Shaping a nanobody against a DUF86 domain protein

A tryptophan on one of the target's helices marks this site, in a stretch that mixes hydrophobic side chains, threonines and acids. The target is a bacterial DUF86 domain-containing protein, and the binder is a nanobody. Every structure and binding outcome here is predicted by computer rather than measured.

Target sequence: MPRDWRIRRSDIIEACERAMGYVKDVDFTAFQADAMRQDAVVRCIEIIGEAARHMPEDARALFPDVSWEDVVGMRNLLAHEYFGVDLTIVWTTVQEDLPALARSLREK

Starting nanobody, the initial running best: QVQLVESGGGLVRTGGSLRLSCAASGSISSFKVFKWYRQAPGLQREWIATIGSGSKGIYASSVEGRFTGSRENEETVYLYLNNLEPEDTAVYYCEVLDWSSGEAYWGQGTQVTVSS

A model of the two together, with the target as the first chain:
């Protein structure tokens, strides 16, 4: 396996943790009112998808609990809305999916 | 070829409860995000809930505390409607969003009617 997949794994974990940190002690109402925080979280999701896209197939096989197609595609839900970002999708992704992803990647 | 079917609507008195379900048919490997909407006669469709991969959701203020979404499995989700009021009368719709494709899938809706 190429050694660079560990760097990409670290990039994903770090972006997950940054996004979770940006919303720590923040409720959805406060999140809706803070465009800078919204942009920062969306950027983390884009980084995660881009890093996951570059994970080689044999490295992906080391993490069978991760749906790599979903991780690569998670930013697609951000672009689902015609004129903007669906903040409820962003919020649920950060609250539920990013912690699970980081946990799965750390267990190897 | 994914189809969503909402069910569980019906006629109920004020203060009553219903459980709506949204079931996928076809080749879905997993739900990622589903949303509930409703549309009362003569009104625009209203977002009421977003449920991600877990059990915690986000609810519109008009239903928060009374409605709860839950996931039964990868293909079926519920919306529990409690303490119903006549203004909750509407057709309720489910939308499912697939992360990997970015596709959205919609159901036909299920009618909820709340009588006084």
């Amino acid at each position: 396996m190429p050694r660079d997949w560990r760097i990409r794994r670290s990039d994903i974990i770090e972006a997950c943790e940054r996004a979770m940190g940006y919303v720590k002690d923040v409720d959805f109402t406060a999140f809706q009112a803070d465009a800078m925080r919204q942009d920062a979280v969306v950027r983390c999701i884009e980084i995660i998808g881009e890093a996951a896209r570059h994970m080689p197939e044999d490295a992906r096989a080391l993490f069978p609990d991760v749906s790599w197609e979903d991780v690569v595609g998670m930013r697609n839900l951000l672009a689902h809305e015609y004129f903007g970002v669906d903040l409820t999708i962003v919020w649920t992704t950060v609250q539920e999916d990013l912690p699970a992803l980081a946990r799965s990647l750390r267990e190897k | 070829q994914v189809q969503l079917v909402e069910s569980g609507g019906g006629l109920v008195r004020t203060g009553g409860s219903l459980r709506l379900s949204c079931a996928a048919s076809g080749s879905i490997s997993s739900f990622k995000v589903f949303k509930w909407y409703r549309q009362a006669p003569g009104l625009q469709r209203e977002w009421i809930a977003t449920i991600g991969s877990g059990s915690k959701g986000i609810y519109a203020s008009s239903v928060e505390g009374r409605f709860t979404g839950s996931r039964e499995n990868e293909e079926t989700v519920y919306l529990y409607l409690n303490n119903l009021e006549p203004e909750d009368t509407a057709v309720y719709y489910c939308e499912v969003l697939d992360w990997s494709s970015g596709e959205a899938y919609w159901g036909q809706g299920t009618q909820v009617t709340v009588s006084s």

Numbering runs sequentially along each chain, without an antibody scheme. All changes are in the binder.

1. Problem: Does changing tryptophan 99 to phenylalanine and alanine 104 to serine, both in CDR3, improve complementarity? Solution: No, predicted binding is about the same, so the running best stands. The smaller ring keeps the target's Asp70 and Leu77 but loses Met74 and Asp97, while Ser104 gives up a marginal touch on the target's His80. The full tryptophan appears dispensable.

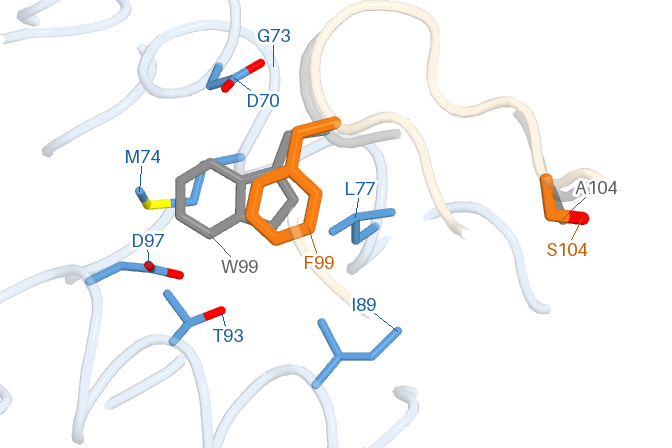
Tryptophan 99 to phenylalanine and alanine 104 to serine, with the target's Asp70, Met74 and Leu77 (old side chains gray, new orange, target blue). These views use one predicted model apiece and draw its polar contacts as dashes; the text follows the consensus of the predictions, so the two can differ.

2. Problem: How do serine 53 to tyrosine (CDR2) and serine 100 to lysine (CDR3) alter recognition? Solution: Predicted recognition worsens sharply, and both are dropped. Ser53 hydrogen-bonds to the target's Glu96 and Asp97; Ser100 lies against its Glu69 and makes a backbone hydrogen bond with Asn76. Either larger replacement might crowd the interface, but no reliable pose emerges to tell us.

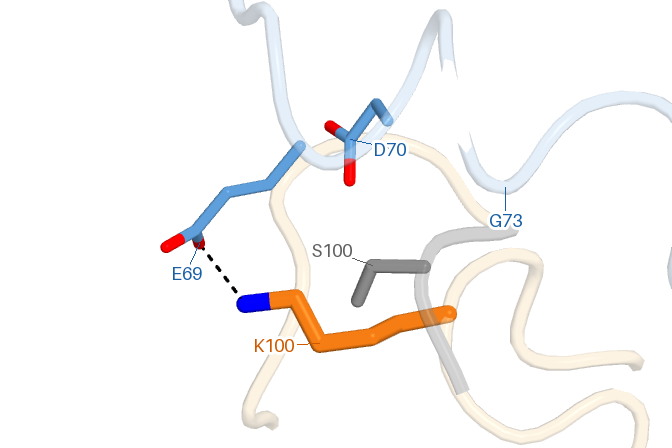
Serine 100 to lysine, with the target's Glu69, Asp70 and Gly73.

3. Problem: Do isoleucine 58 to phenylalanine (CDR2) and alanine 104 to glycine leave binding unchanged? Solution: No, predicted binding falls steeply, and the running best stays. Ile58 nestles against the target's Phe28, Thr88, Trp91 and Thr92, whereas Ala104 only grazes His80. The variant cannot be placed with confidence, though a rigid ring may suit that patch poorly.

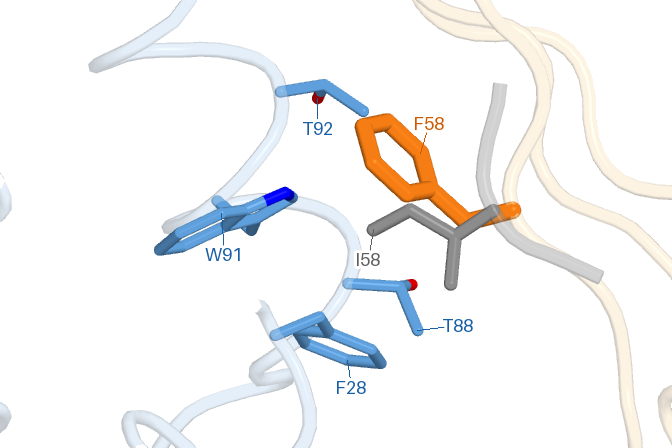
Isoleucine 58 to phenylalanine, with the target's Phe28, Thr88, Trp91 and Thr92.

4. Problem: Say whether lysine 32 to tyrosine (CDR1), with tryptophan 99 to glutamine, hurts or helps. Solution: The pair hurts predicted binding and is discarded. Tyr32 reaches the target's Leu77 but forfeits the salt bridge to Asp70. Gln99 loses the target's Met74 and Asp97 and gains a backbone hydrogen bond with Asn76, which the binder's Ser100 loses. The missing charge or the missing ring could be responsible.

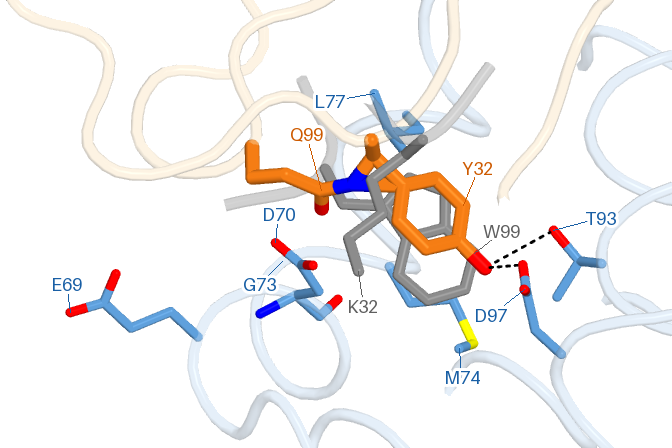
Lysine 32 to tyrosine and tryptophan 99 to glutamine, with the target's Asp70, Met74 and Leu77.

5. Problem: Lysine 32 to arginine and lysine 35 to tyrosine, both in CDR1: good idea or bad? Solution: Bad idea; predicted affinity plunges, and neither is kept. The lysines form salt bridges with the target's Asp70 and Asp86, respectively. Arginine keeps its charge and tyrosine has none, making position 35 the likelier suspect, although the variant's pose is too uncertain to check.

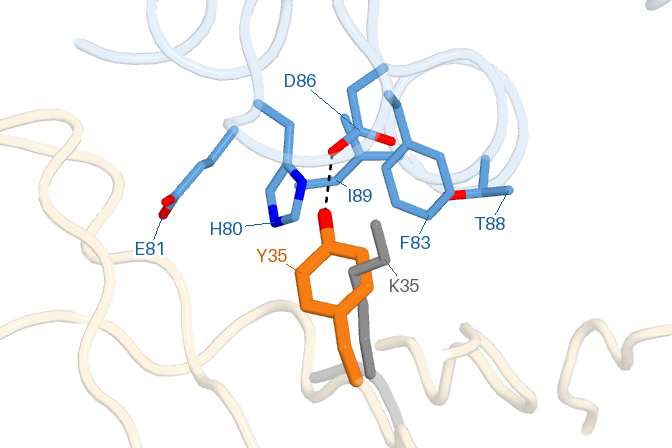
Lysine 35 to tyrosine, with the target's His80, Glu81 and Asp86.

6. Problem: Do serine 53 to tyrosine and isoleucine 58 to methionine improve complementarity? Solution: No, predicted binding is far worse, and the running best holds. No dependable pose forms. Methionine is hydrophobic but lacks the branching isoleucine presents near the target's Trp91, while tyrosine puts a bulky ring where serine meets the target's Asp97. Either could disturb the fit.

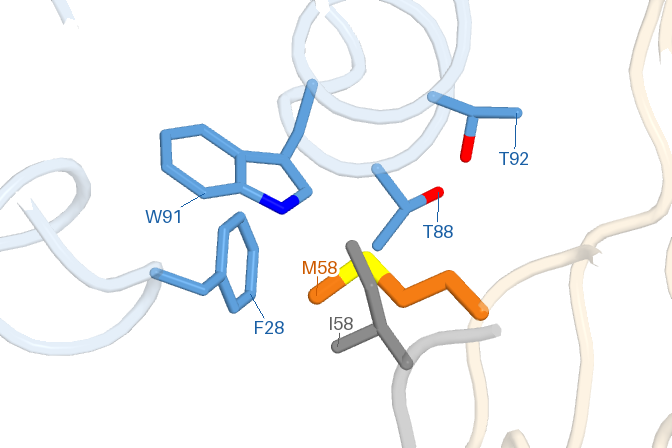
Isoleucine 58 to methionine, with the target's Phe28, Thr88, Trp91 and Thr92.

7. Problem: How do serine 29 to glycine (CDR1) and leucine 97 to isoleucine (CDR3) alter recognition? Solution: Predicted recognition improves, and this becomes the running best. Position 29 has no lasting target contact before or after. Ile97 keeps the target's Leu77 and His80 but loses Ile89. These contacts do not explain the gain; altered loop shape is one possibility.

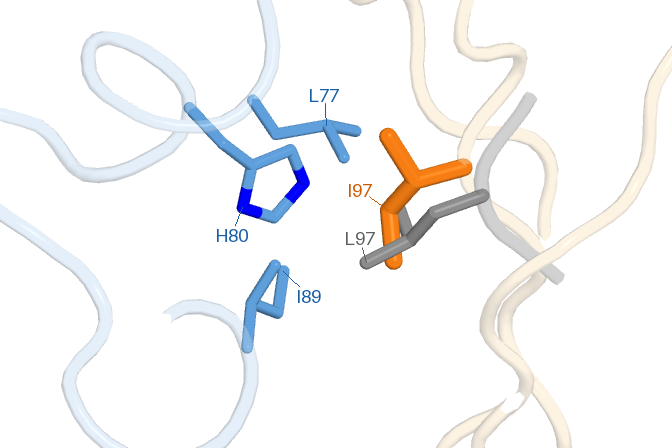
Leucine 97 to isoleucine, with the target's Leu77, His80 and Ile89.

8. Problem: Do glycine 54 to proline and serine 55 to valine, both in CDR2, leave binding unchanged? Solution: No, predicted binding drops heavily, so both are set aside. Gly54 makes a backbone hydrogen bond with the target's Glu96, which Ser55 merely brushes. Proline lacks a backbone NH and restricts the turn, a plausible cause, though there is no trustworthy pose to inspect.

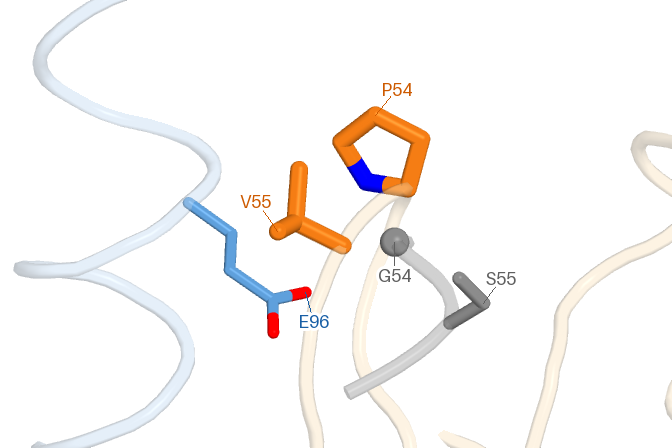
Glycine 54 to proline and serine 55 to valine, with the target's Glu96.

9. Problem: Say whether isoleucine 58 to tryptophan, with serine 101 to glutamine (CDR3), hurts or helps. Solution: The pair hurts predicted binding badly and is not retained. Trp58 spreads onto the target's Gln95 and Glu96 but leaves Thr88. The binder's Gln101 and Ser100 lose contact with the target's Asn76, Ser100 now rests on Glu69, and the binder's Asp98 sits near the like-charged target Asp70. The large ring may shift the whole binder.

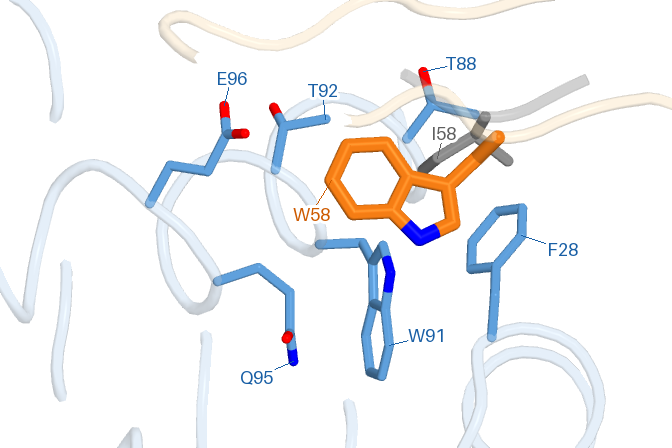
Isoleucine 58 to tryptophan, with the target's Thr88, Trp91, Gln95 and Glu96.

10. Problem: Serine 53 to threonine and glutamate 95 to glycine (CDR3): good idea or bad? Solution: Bad idea; predicted affinity is much lower, and the running best stays. Thr53 preserves the hydrogen bonds to the target's Glu96 and Asp97 and adds packing on the latter. Gly95 loses glutamate's hydrogen bond to the target's His80 and may loosen the base of CDR3, making it the more probable cause.

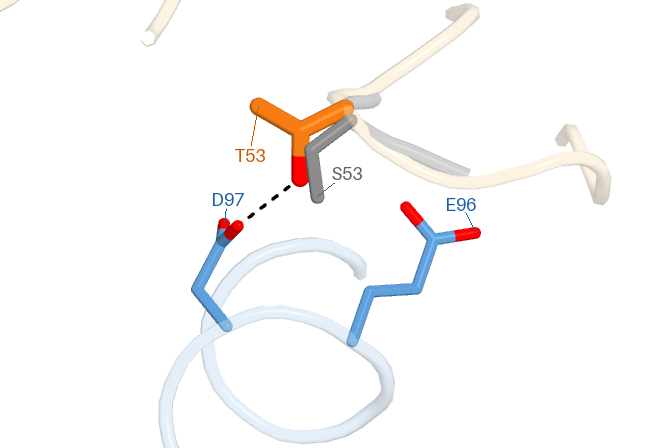
Serine 53 to threonine, with the target's Glu96 and Asp97.

11. Problem: Do serine 30 to aspartate (CDR1) and glycine 54 to arginine improve complementarity? Solution: No, predicted binding worsens, and neither goes forward. Arg54 keeps the backbone hydrogen bond to the target's Glu96 and also leans on it. Asp30, however, replaces a hydrogen bond to the target's Asp70 with a nearby like charge, so repulsion is a reasonable inference.

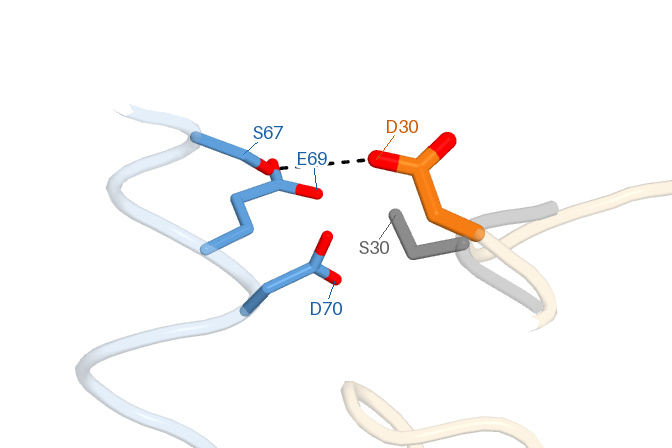
Serine 30 to aspartate, with the target's Ser67, Glu69 and Asp70.

12. Problem: How do isoleucine 58 to glutamine and serine 101 to tyrosine alter recognition? Solution: Predicted recognition is far poorer, so the running best remains. Ser101 only skims the target's Asn76, while Ile58 covers its Phe28 and Trp91. A polar amide probably suits those rings poorly, but the variant finds no convincing pose.

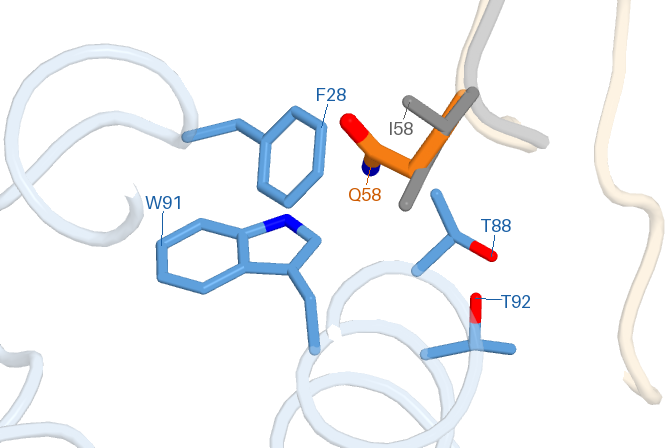
Isoleucine 58 to glutamine, with the target's Phe28, Thr88, Trp91 and Thr92.

13. Problem: Do lysine 35 to serine and isoleucine 97 to serine leave binding unchanged? Solution: No, predicted binding goes far down, and both are abandoned. In the running best, Lys35 pairs with the target's Glu81 and Asp86, and Ile97 rests on Leu77 and His80. Serine supplies neither charge nor hydrophobic bulk, which may be why no stable placement is predicted.

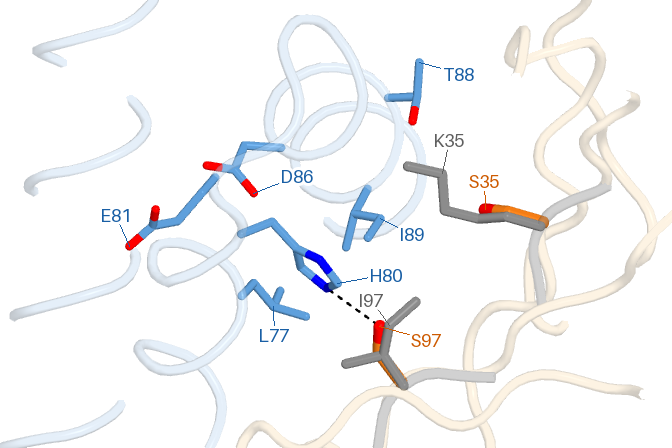
Lysine 35 to serine and isoleucine 97 to serine, with the target's Leu77, His80, Glu81 and Asp86.

14. Problem: Say whether valine 33 to alanine (CDR1), with isoleucine 58 to arginine, hurts or helps. Solution: The pair greatly hurts predicted binding and is left behind. Alanine shortens the side chain that meets the target's Ile89, and arginine brings charge to the patch around Trp91. With the pose unresolved, we cannot separate their effects.

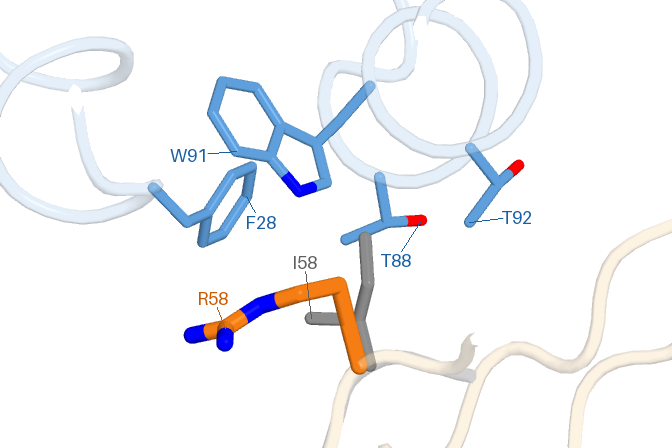
Isoleucine 58 to arginine, with the target's Phe28, Thr88, Trp91 and Thr92.

15. Problem: Lysine 56 to leucine and glycine 57 to valine, both in CDR2: good idea or bad? Solution: Good idea; predicted affinity rises greatly, giving a new running best. Lys56 hardly reaches the target's Glu96, whereas Leu56 lies across Thr92, Gln95 and Glu96. The backbones of Leu56 and Ser55 now hydrogen-bond with that glutamate. The binder's Trp99 gains the target's Thr93, and Ser100 trades Asn76 for Glu69. Val57 makes no persistent contact but may stiffen the loop, so either change could contribute.

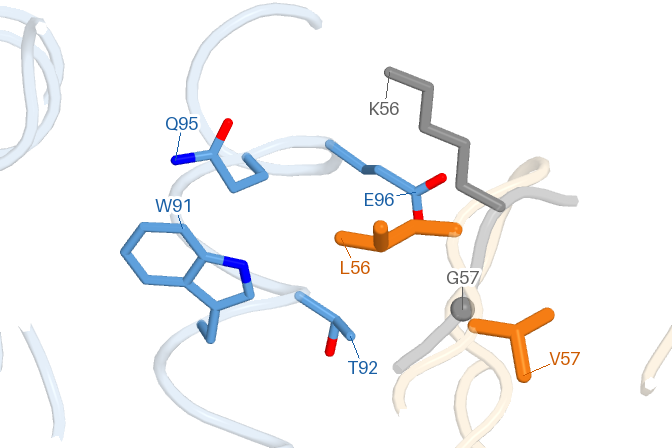
Lysine 56 to leucine and glycine 57 to valine, with the target's Trp91, Thr92, Gln95 and Glu96.

16. Problem: Do glycine 54 to tyrosine and serine 100 to alanine improve complementarity? Solution: No, predicted binding is essentially level, and the running best stands. Tyr54 retains the backbone hydrogen bond to the target's Glu96 and adds packing on the target's Glu96 and Ala100. The binder's new alanine meets the target's Glu69 as serine does, suggesting the hydroxyl is unnecessary.

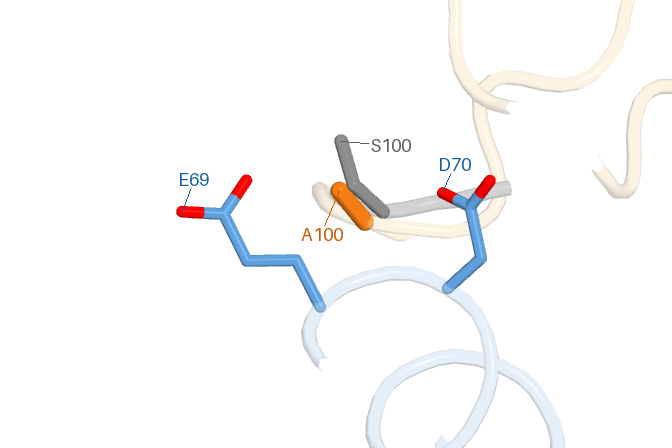
Serine 100 to alanine, with the target's Glu69 and Asp70.

The overall best is variant 15, carrying Gly29, Leu56, Val57 and Ile97. Its modelled interface is confident, and its predicted binding far exceeds the starting design's.

Final sequence: QVQLVESGGGLVRTGGSLRLSCAASGSIGSFKVFKWYRQAPGLQREWIATIGSGSLVIYASSVEGRFTGSRENEETVYLYLNNLEPEDTAVYYCEVIDWSSGEAYWGQGTQVTVSS

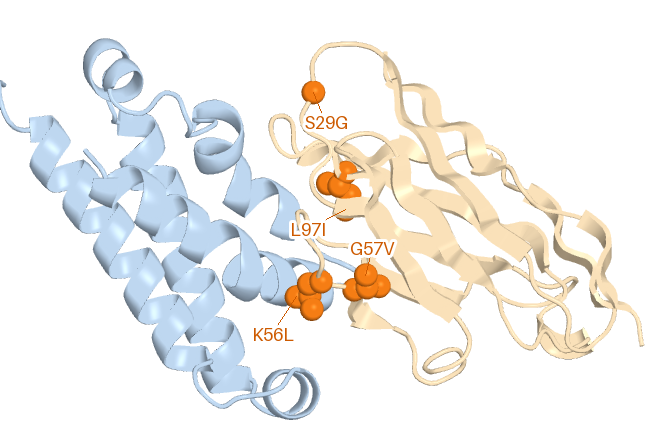
The final complex, target pale blue and binder pale orange, with side chains that differ from the start as orange spheres.

What, then, does this target want? Because changes come in pairs, each preference is an inference. The predictions favor branched hydrophobic side chains along the target's helices: Ile58 against Phe28 and Trp91, Leu56 over Thr92 and Gln95 with Val57 beside it, and Ile97 on Leu77. They also favor an aromatic ring at binder position 99. The binder's Trp47 and Thr50 meet the target's Thr88, but go untested.

For the target's acids, the predictions favor positive charges and hydrogen-bond donors: Lys35 for Glu81 and Asp86, Lys32 for Asp97 in the final model, Ser30 for Asp70, and the backbone of binder residues 53 to 56 for Glu96. They favor keeping binder positions 53 and 100 small and retaining the binder's Glu95. They argue against replacing Ile58, removing the charge at 35, putting proline at 54, or placing an acid near the target's Asp70.